Client: The target is the cell division protein Fic from Paenibacillus mucilaginosus.

Target sequence: MDVRQEVTRLKVRLEQVEAAGSEIRLALRRKLQEDWIHHCHVLEGGSFTYRETVGFLREGLTVHGRTLREHQEIANRAAVIRGWDEVLKMDGLTEESLLDLHARLYEGISGLPFRPGACTSAHASAEVRALLERCREAQGRRHPVDTAAELHLGLMRQHPFPEGNGPVARLCMNWILEKEGYPSAVIRTEGRTEYVMALGQEDPRYLAGLIGQEVRQSLALQVLFAGGGMEDVTTEASR

Starting minibinder: MSEDYEIMSSLEYFAMAEMFRKAGDAEGFEELLEAAQRRVERVEEAGEDVDDETVDESEMFKLLILLLKRYLRQLRS

The two are predicted to dock like this:
């Protein structure tokens, strides 16, 4: 079964099942947000372990031997991701909203060799605007996983910021997904090689496959925690 | 049978939990819950010597334990 067909089916199924109690649903959401924060940190070259990230996020436990900048970057990403419902209220993705997200990711960090919230050039700014317009025109016509992949790949290839392109691209990817009622995808460090290879392709379909697999896994978990059965999350096998 | 629980994925625990619920087998369900709890306890006891994937899985099992406790109460009521 095509991953797009599977995520569509699971999304519909999730809408049909009764949700788990609010405590369990909230705990799963917090876990997935912590996963997103942690894997984003490691994908950007950070050195926190998963346990260290969770300890810092949940209890404020600072990590000996890590820089103040590393801690602040994790905290800034967490502020955006934990406040995701506020981000989803944005009326579309515009260059202005991307610049605002970038500025938030570096809030309170001094001594940066670049200006947070600014593209590298007027050319970069124009390319971002054109990309966002193409993705906006595609929304509602294409599967959200494909639109999310195109936007993510486009931002990574255009490289509009000196730093923070990865985190911004993943925020925009997940904005597309969640705006269409899909859960966020967590690009995990265990799949880094496949992710880097997908980013090296002009064709976004490789990246869409990776995104779709992460969305599928998240949907399957949500269906099970909401009271669905194993039949719901098992793929039919051709025999 | 109970030793296989130490290597089973969270998805396999969901499958076993469903089987015990359909059968009304509260004793089998309780054994499964205890096995999930032991997996979390072992990771906590191991401390910093475990890799990220193992810690991540343990965090998922903590969520599963909450759900399994809810189902066990329903099964016994």
């Amino acid at each position: 079964m095509d991953v797009r067909q599977e995520v569509t089916r699971l999304k519909v199924r999730l809408e049909q099942v009764e949700a788990a109690g609010s405590e369990i649903r909230l705990a799963l959401r917090r876990k997935l947000q912590e996963d997103w924060i942690h894997h984003c940190h490691v994908l950007e070259g950070g050195s926190f372990t998963y346990r260290e990230t969770v300890g810092f996020l949940r209890e404020g436990l600072t990590v000996h031997g890590r820089t103040l900048r590393e801690h602040q970057e994790i905290a800034n990403r967490a502020a955006v991701i934990r406040g995701w419902d506020e981000v989803l209220k944005m009326d579309g993705l515009t260059e202005e909203s991307l610049l605002d997200l970038h500025a938030r990711l570096y809030e309170g960090i001094s001594g940066l060799p670049f200006r947070p919230g600014a593209c590298t050039s007027a050319h970069a700014s124009a390319e971002v605007r054109a990309l966002l317009e193409r993705c906006r025109e595609a929304q509602g016509r294409r599967h959200p996983v494909d639109t999310a992949a195109e936007l993510h790949l486009g931002l990574m290839r255009q490289h509009p910021f000196p730093e923070g392109n990865g985190p911004v691209a993943r925020l925009c990817m997940n904005w597309i997904l969640e705006k269409e009622g899909y859960p966020s995808a967590v690009i995990r460090t265990e799949g880094r090689t496949e992710y880097v290879m997908a980013l090296g392709q002009e064709d976004p379909r490789y990246l869409a496959g990776l995104i779709g697999q992460e969305v599928r896994q998240s949907l399957a978990l949500q269906v099970l925690f909401a009271g669905g059965g194993m039949e719901d999350v098992t793929t039919e096998a051709s025999r | 049978m109970s030793e296989d629980y130490e290597i089973m994925s969270s998805l396999e625990y969901f499958a076993m939990a469903e089987m015990f619920r359909k059968a009304g087998d509260a004793e089998g369900f309780e054994e499964l819950l205890e096995a999930a709890q032991r997996r979390v306890e072992r990771v906590e006891e191991a401390g910093e010597d475990v890799d990220d994937e193992t810690v991540d899985e343990s965090e998922m099992f903590k969520l599963l334990i909450l759900l399994l406790k809810r189902y066990l109460r329903q099964l016994r009521s």

Consultant: Nothing here is measured; the structures and the outcomes are all computed predictions.

Client: The first candidate combines the binder mutations L11M, F14L and Y71W. On the target, L11 rests against M230, F14 covers L224 and F225, and Y71 grazes L224 and G227. What happens to binding?

Consultant: Predicted binding decreases, so the starting design remains the parent, the best design so far. M11 shifts to target L221, L14 keeps L224 but loses F225, and W71 only brushes G227. Losing the aromatic ring at 14 may matter, but the three effects can't be separated.

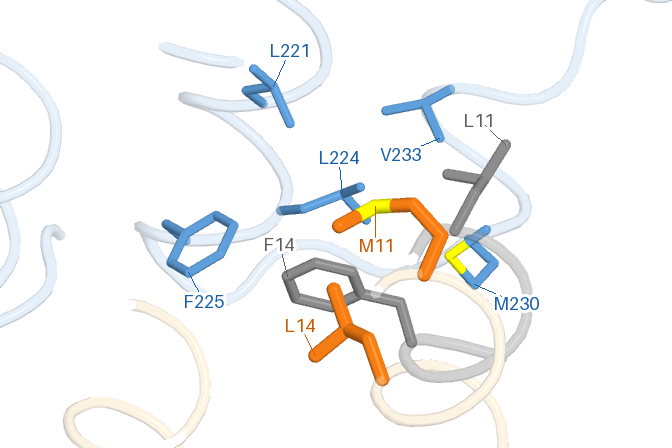
Binder mutations F14L and L11M near target L221, L224, F225 and M230, with old side chains gray, new ones orange and target residues blue. Each close-up shows one of several predicted models, with close polar atoms joined by dashes; the text counts only contacts that most of the models share.

Client: Binder L64 lightly touches target F225. Is L64R an improvement or a regression over the parent?

Consultant: A large predicted regression. R64 only skims target L221 and F225. Binder F14 picks up target M230, but A15 and E18 stop packing against it, and L67 loses target I24. A long, charged side chain probably fits poorly beside this hydrophobic patch and unsettles the surrounding interface.

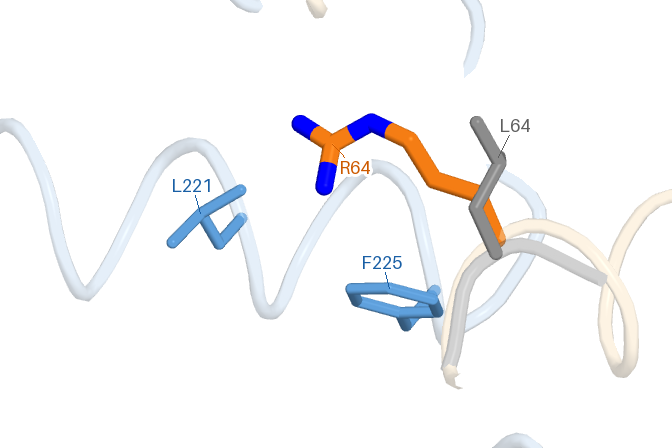
Binder L64R beside target L221 and F225.

Client: Tell me whether L11I, which replaces the leucine lying against target M230, affects binding.

Consultant: It doesn't appear to in the predictions, and the parent stays. I11 makes only glancing contact with target L224 and M230, which suggests that snug packing at this position isn't essential.

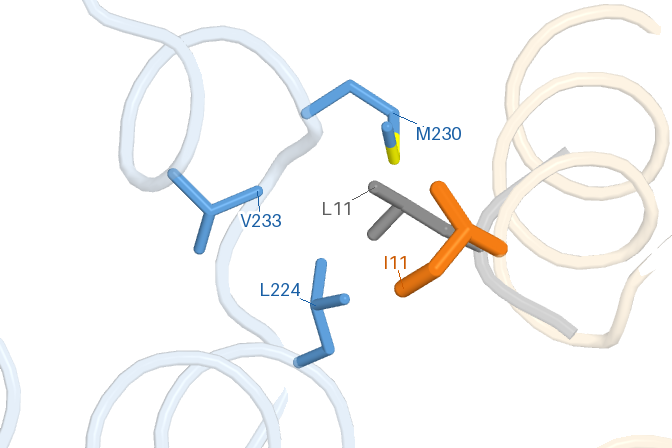
Binder L11I with target L224, M230 and V233.

Client: L63, in the binder's fourth helix, sits among target A27, L28, K31 and F225. What does L63I do for binding?

Consultant: Improvement, as modelled, and this candidate becomes the parent. I63 keeps the same partners, while binder M60 gains target L28 and binder L64 settles against F225. Isoleucine is as hydrophobic as leucine but branches nearer the backbone, and that shape may let its neighbours seat more closely.

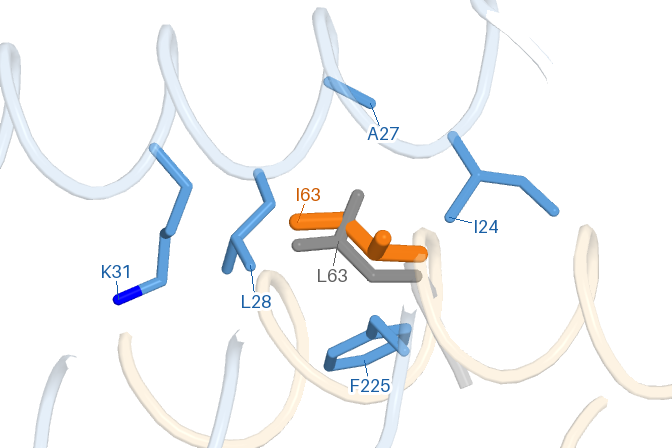
Binder L63I among target I24, A27, L28, K31 and F225.

Client: Suppose D56A, M60Q and Y71M go in together. D56 forms a salt bridge with target K31, touches Y50 and lies near the like-charged D35. M60 meets target L28, K31, L221 and F225, while Y71 grazes L224 and G227. What happens?

Consultant: Predicted binding decreases. A56 keeps only target Y50, Q60 keeps only L221, and M71 has no lasting contact. Binder F14 trades target F225 for M230, D52 gains a hydrogen bond to target H38, and E53 touches target E190. Polar glutamine in a largely hydrophobic site is a plausible cause, though it isn't tested alone.

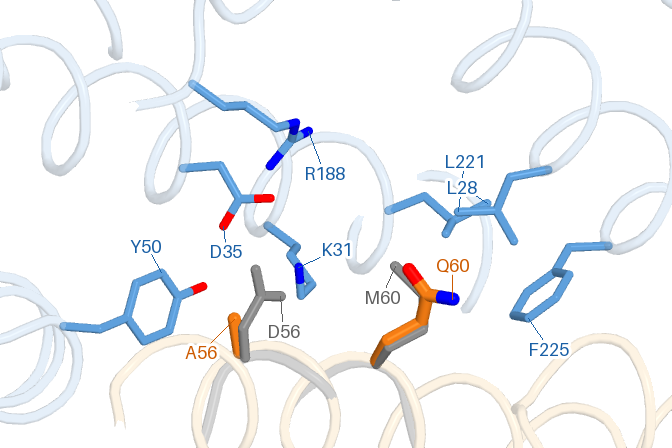
Binder M60Q and D56A with target L28, K31, D35, Y50, L221 and F225.

Client: Binder D52 lies against target T49 and Y50 and hydrogen bonds to the Y50 backbone. Is D52S an improvement or a regression?

Consultant: Neither; it is predicted to perform on par and isn't kept. Serine loses target T49 but preserves both interactions with Y50, so a small polar group seems sufficient here, even without a charge.

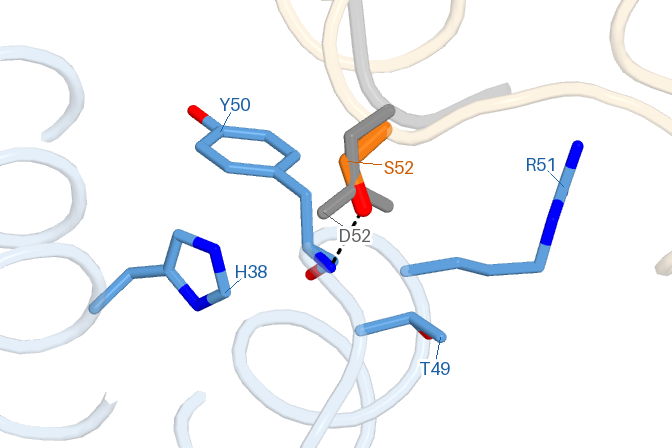
Binder D52S near target H38, T49, Y50 and R51.

Client: D56K reverses the charge of the binder residue that pairs with target K31, beside Y50 and D35. Does it affect binding?

Consultant: Not noticeably in the predictions, so D56 stays. The lysine keeps target Y50 and gives up K31, instead packing against and hydrogen bonding to H39 and forming a salt bridge with E190. The target offers both charges nearby, so one pairing may simply replace another.

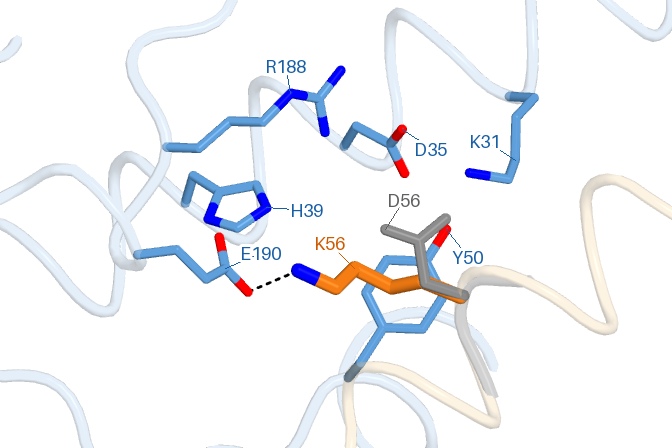
Binder D56K with target K31, D35, H39, Y50 and E190.

Client: G24 lies in a binder loop with no stable contact with the target. What is the consequence of G24R?

Consultant: None, by prediction, and the parent is unchanged. The arginine finds no steady partner either, presumably because it is too far from the interface.

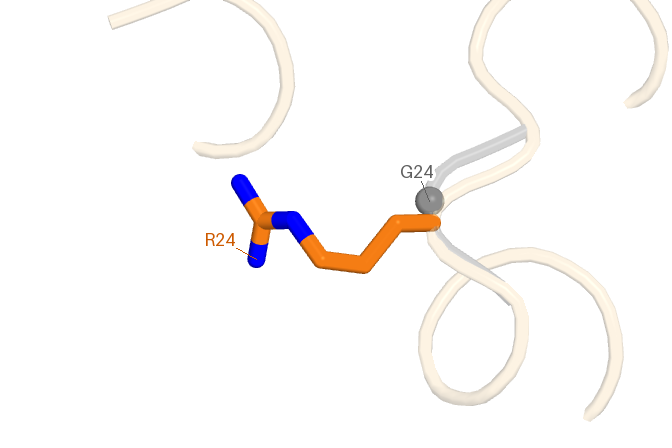
Binder G24R, with no target residue close enough to draw.

Client: E44, in the binder's third helix, also lacks a consistent target contact. What happens with E44D?

Consultant: Predicted binding stays put, as does the parent. D44 remains unengaged. Binder D56 gains a salt bridge to target R188, but that brings no evident benefit.

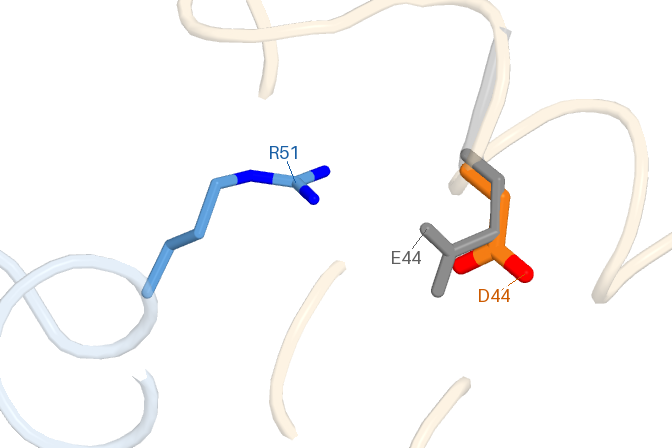
Binder E44D with target R51.

Client: Binder V55 leans on target Y50 and R51. Is V55I better or worse than the parent?

Consultant: Neither; modelled binding is comparable, and valine stays. I55 touches the same residues, so the site seems to have room for an extra carbon without rewarding it.

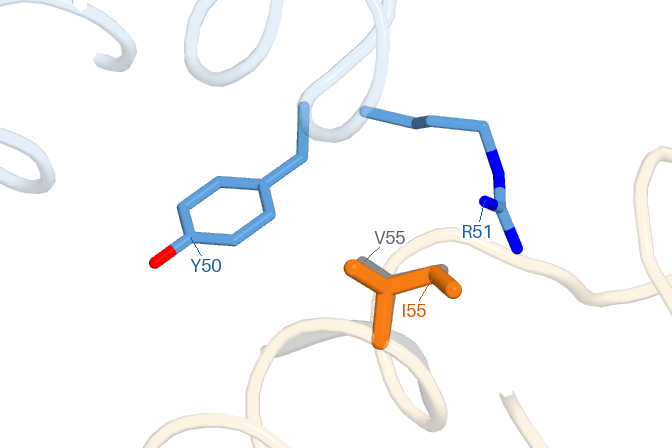
Binder V55I beside target Y50 and R51.

Client: Binder E59 lies along target K31 and forms a salt bridge with R58. Tell me whether E59L affects binding.

Consultant: It isn't predicted to, and it isn't carried forward. Leucine loses the salt bridge but contacts target K31, Y50 and V54. The added nonpolar packing may make up for the missing charge pair.

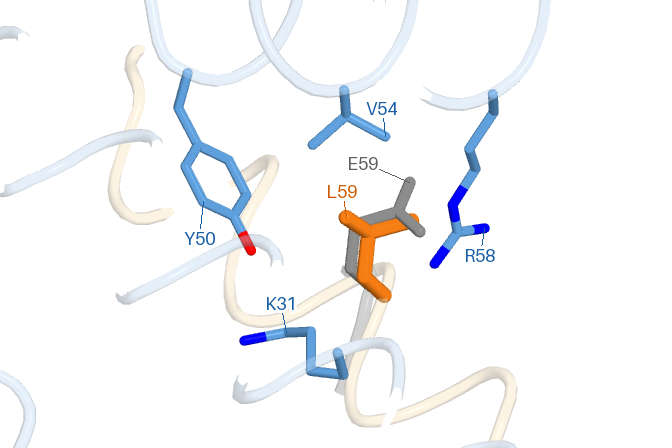
Binder E59L with target K31, Y50, V54 and R58.

Client: Take F14Y, L66M and L67K together. On the target, F14 contacts L224 and F225, L66 contacts E23 and I24, and L67 spans I24 and F225. In a word?

Consultant: Decline, and a steep one in the predictions. The binder can no longer be placed reliably, so there are no new contacts to describe. A lysine facing hydrophobic I24 and F225 on the target is a reasonable suspect, but either of the other mutations could contribute.

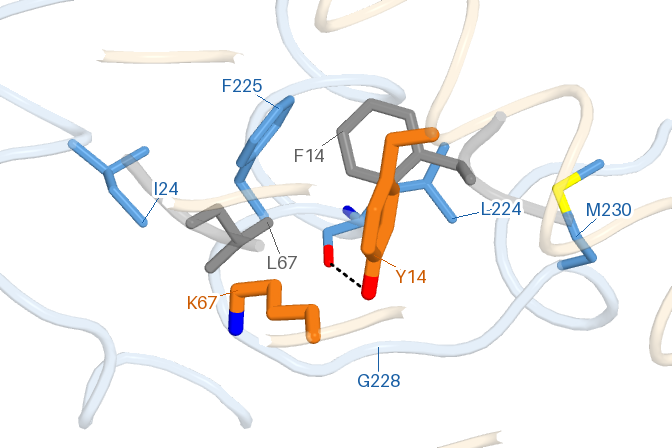
Binder F14Y and L67K with target I24, L224, F225 and M230.

Client: What happens with V43P, E53K and L66V? V43 makes a backbone hydrogen bond to target R51, E53 sits near the like-charged target E190, and L66 touches target E23 and I24.

Consultant: Predicted binding decreases sharply. P43 keeps the hydrogen bond, K53 rests against target E190, and V66 retains only I24. Binder F14 again swaps target F225 for M230. Proline may strain the third helix, and valine may be too short at 66, but the contacts alone don't explain so large a drop.

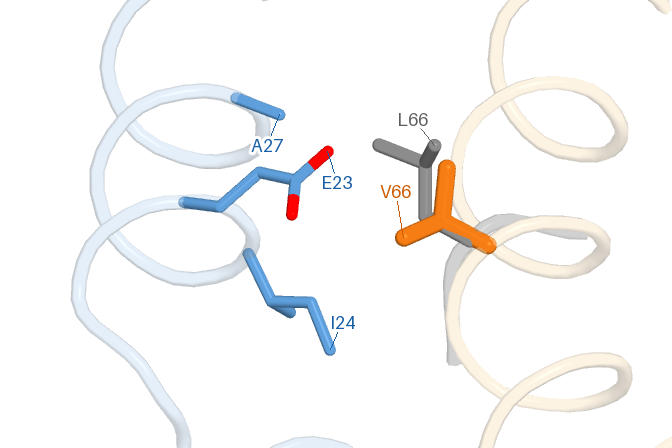
Binder L66V near target E23, I24 and A27.

Client: In the parent, L64 presses against target F225. Is L64V an improvement or a regression?

Consultant: A predicted regression. V64 still touches F225, so there is no lost partner at this position to blame. Valine is shorter and less favourable in a helix, and either property might matter.

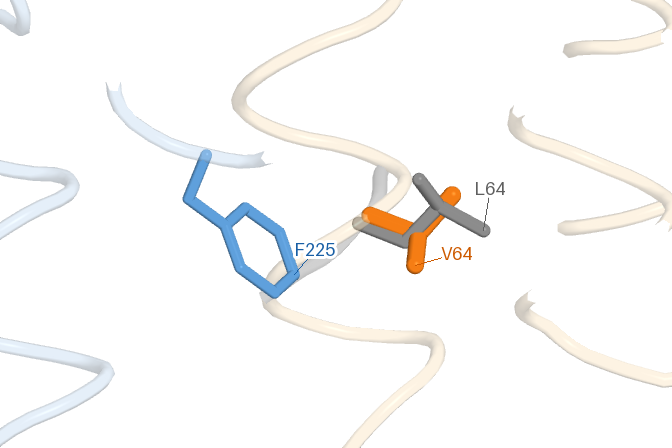
Binder L64V beside target F225.

Client: Does L66T, at the leucine touching target E23 and I24, affect binding?

Consultant: It seems to: predicted binding weakens. T66 reaches only I24, as valine does. Both replacements are smaller and branch close to the backbone, so they may cover this edge of the target less well or support the helix less effectively.

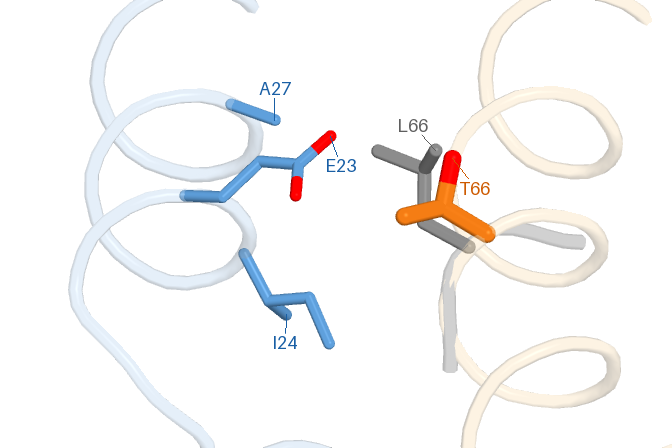
Binder L66T near target E23, I24 and A27.

Client: Consider G47Y, V55I and D56W. The loop residue G47 makes a backbone hydrogen bond to target R51, V55 touches target Y50 and R51, and D56 pairs with target K31 beside Y50 and D35. A verdict on the result?

Consultant: Decline, as computed. Y47 packs against target R51 in place of the hydrogen bond, I55 keeps its partners, and W56 contacts K31 and Y50 while hydrogen bonding to D35. Binder V50 and D52 gain hydrogen bonds to target R51, V43 loses its own, and M60 loses target L28. Since V55I alone is neutral, the bulky aromatics are the likelier cause.

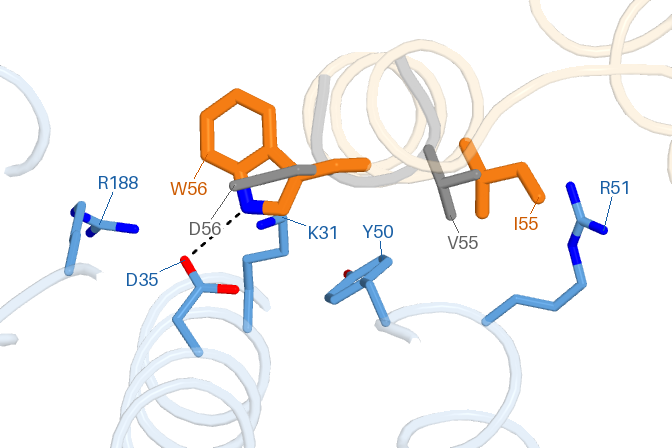
Binder D56W and V55I with target K31, D35, Y50 and R51.

Client: Suppose the mutations are A23T, G24R and D56S. Binder A23 and G24 have no steady target contacts, and D56 has its salt bridge to target K31, near Y50 and D35. What happens to binding?

Consultant: Predicted binding increases, and this candidate becomes the parent. T23 and R24 remain unengaged, while S56 hydrogen bonds to target K31 and keeps Y50. Binder D52 gains a hydrogen bond to target H38, and E53 packs against target E190. Serine may help by holding K31 without repelling D35, a combination that alanine and lysine miss and tryptophan manages only with much more bulk. G24R alone is neutral, but neither D56S nor A23T is isolated, so the gain belongs to the set.

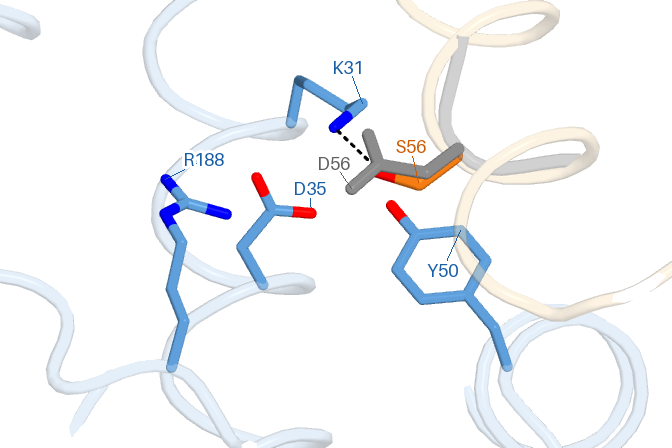
Binder D56S with target K31, D35, Y50 and R188.

Client: Which design comes out best overall?

Consultant: That one, carrying A23T, G24R, D56S and L63I. It is predicted to bind better than the start, with a confidently modelled interface.

Final sequence: MSEDYEIMSSLEYFAMAEMFRKTRDAEGFEELLEAAQRRVERVEEAGEDVDDETVSESEMFKILILLLKRYLRQLRS

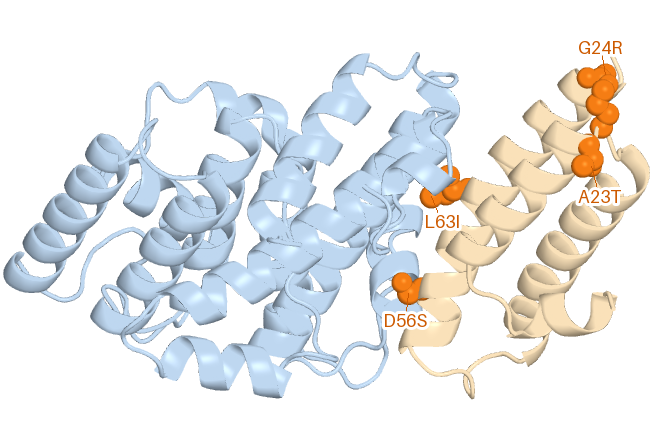
The whole final complex, with the target pale blue, the binder pale orange and side chains that differ from the start as orange spheres.

Client: So what does this target want from a binder?

Consultant: The predictions favour a hydrophobic face on the binder's fourth helix, where M60, I63, L64, L66 and L67 cover target I24, A27, L28, K31 and F225. Isoleucine is preferred to leucine at 63, and leucine to the alternatives tried alone at 64 and 66. From the second helix, F14 covers target L224 and F225, while L11, A15 and E18 meet target M230. The case for keeping F14, M60 and L67 is less certain, since they change only in combinations.

The more polar end is forgiving. Binder 52 accepts aspartate or serine against target Y50, 55 accepts valine or isoleucine, and 59 accepts glutamate or leucine. The best design has a small hydrogen-bonding residue at 56 facing target K31, and backbone hydrogen bonds from V43 and G47 to target R51.

The predictions argue against a positive charge at binder 64 and against shorter side chains at 64 or 66. More tentatively, they disfavour polar or charged residues at 60 and 67, proline at 43, and large aromatics at 47 and 56.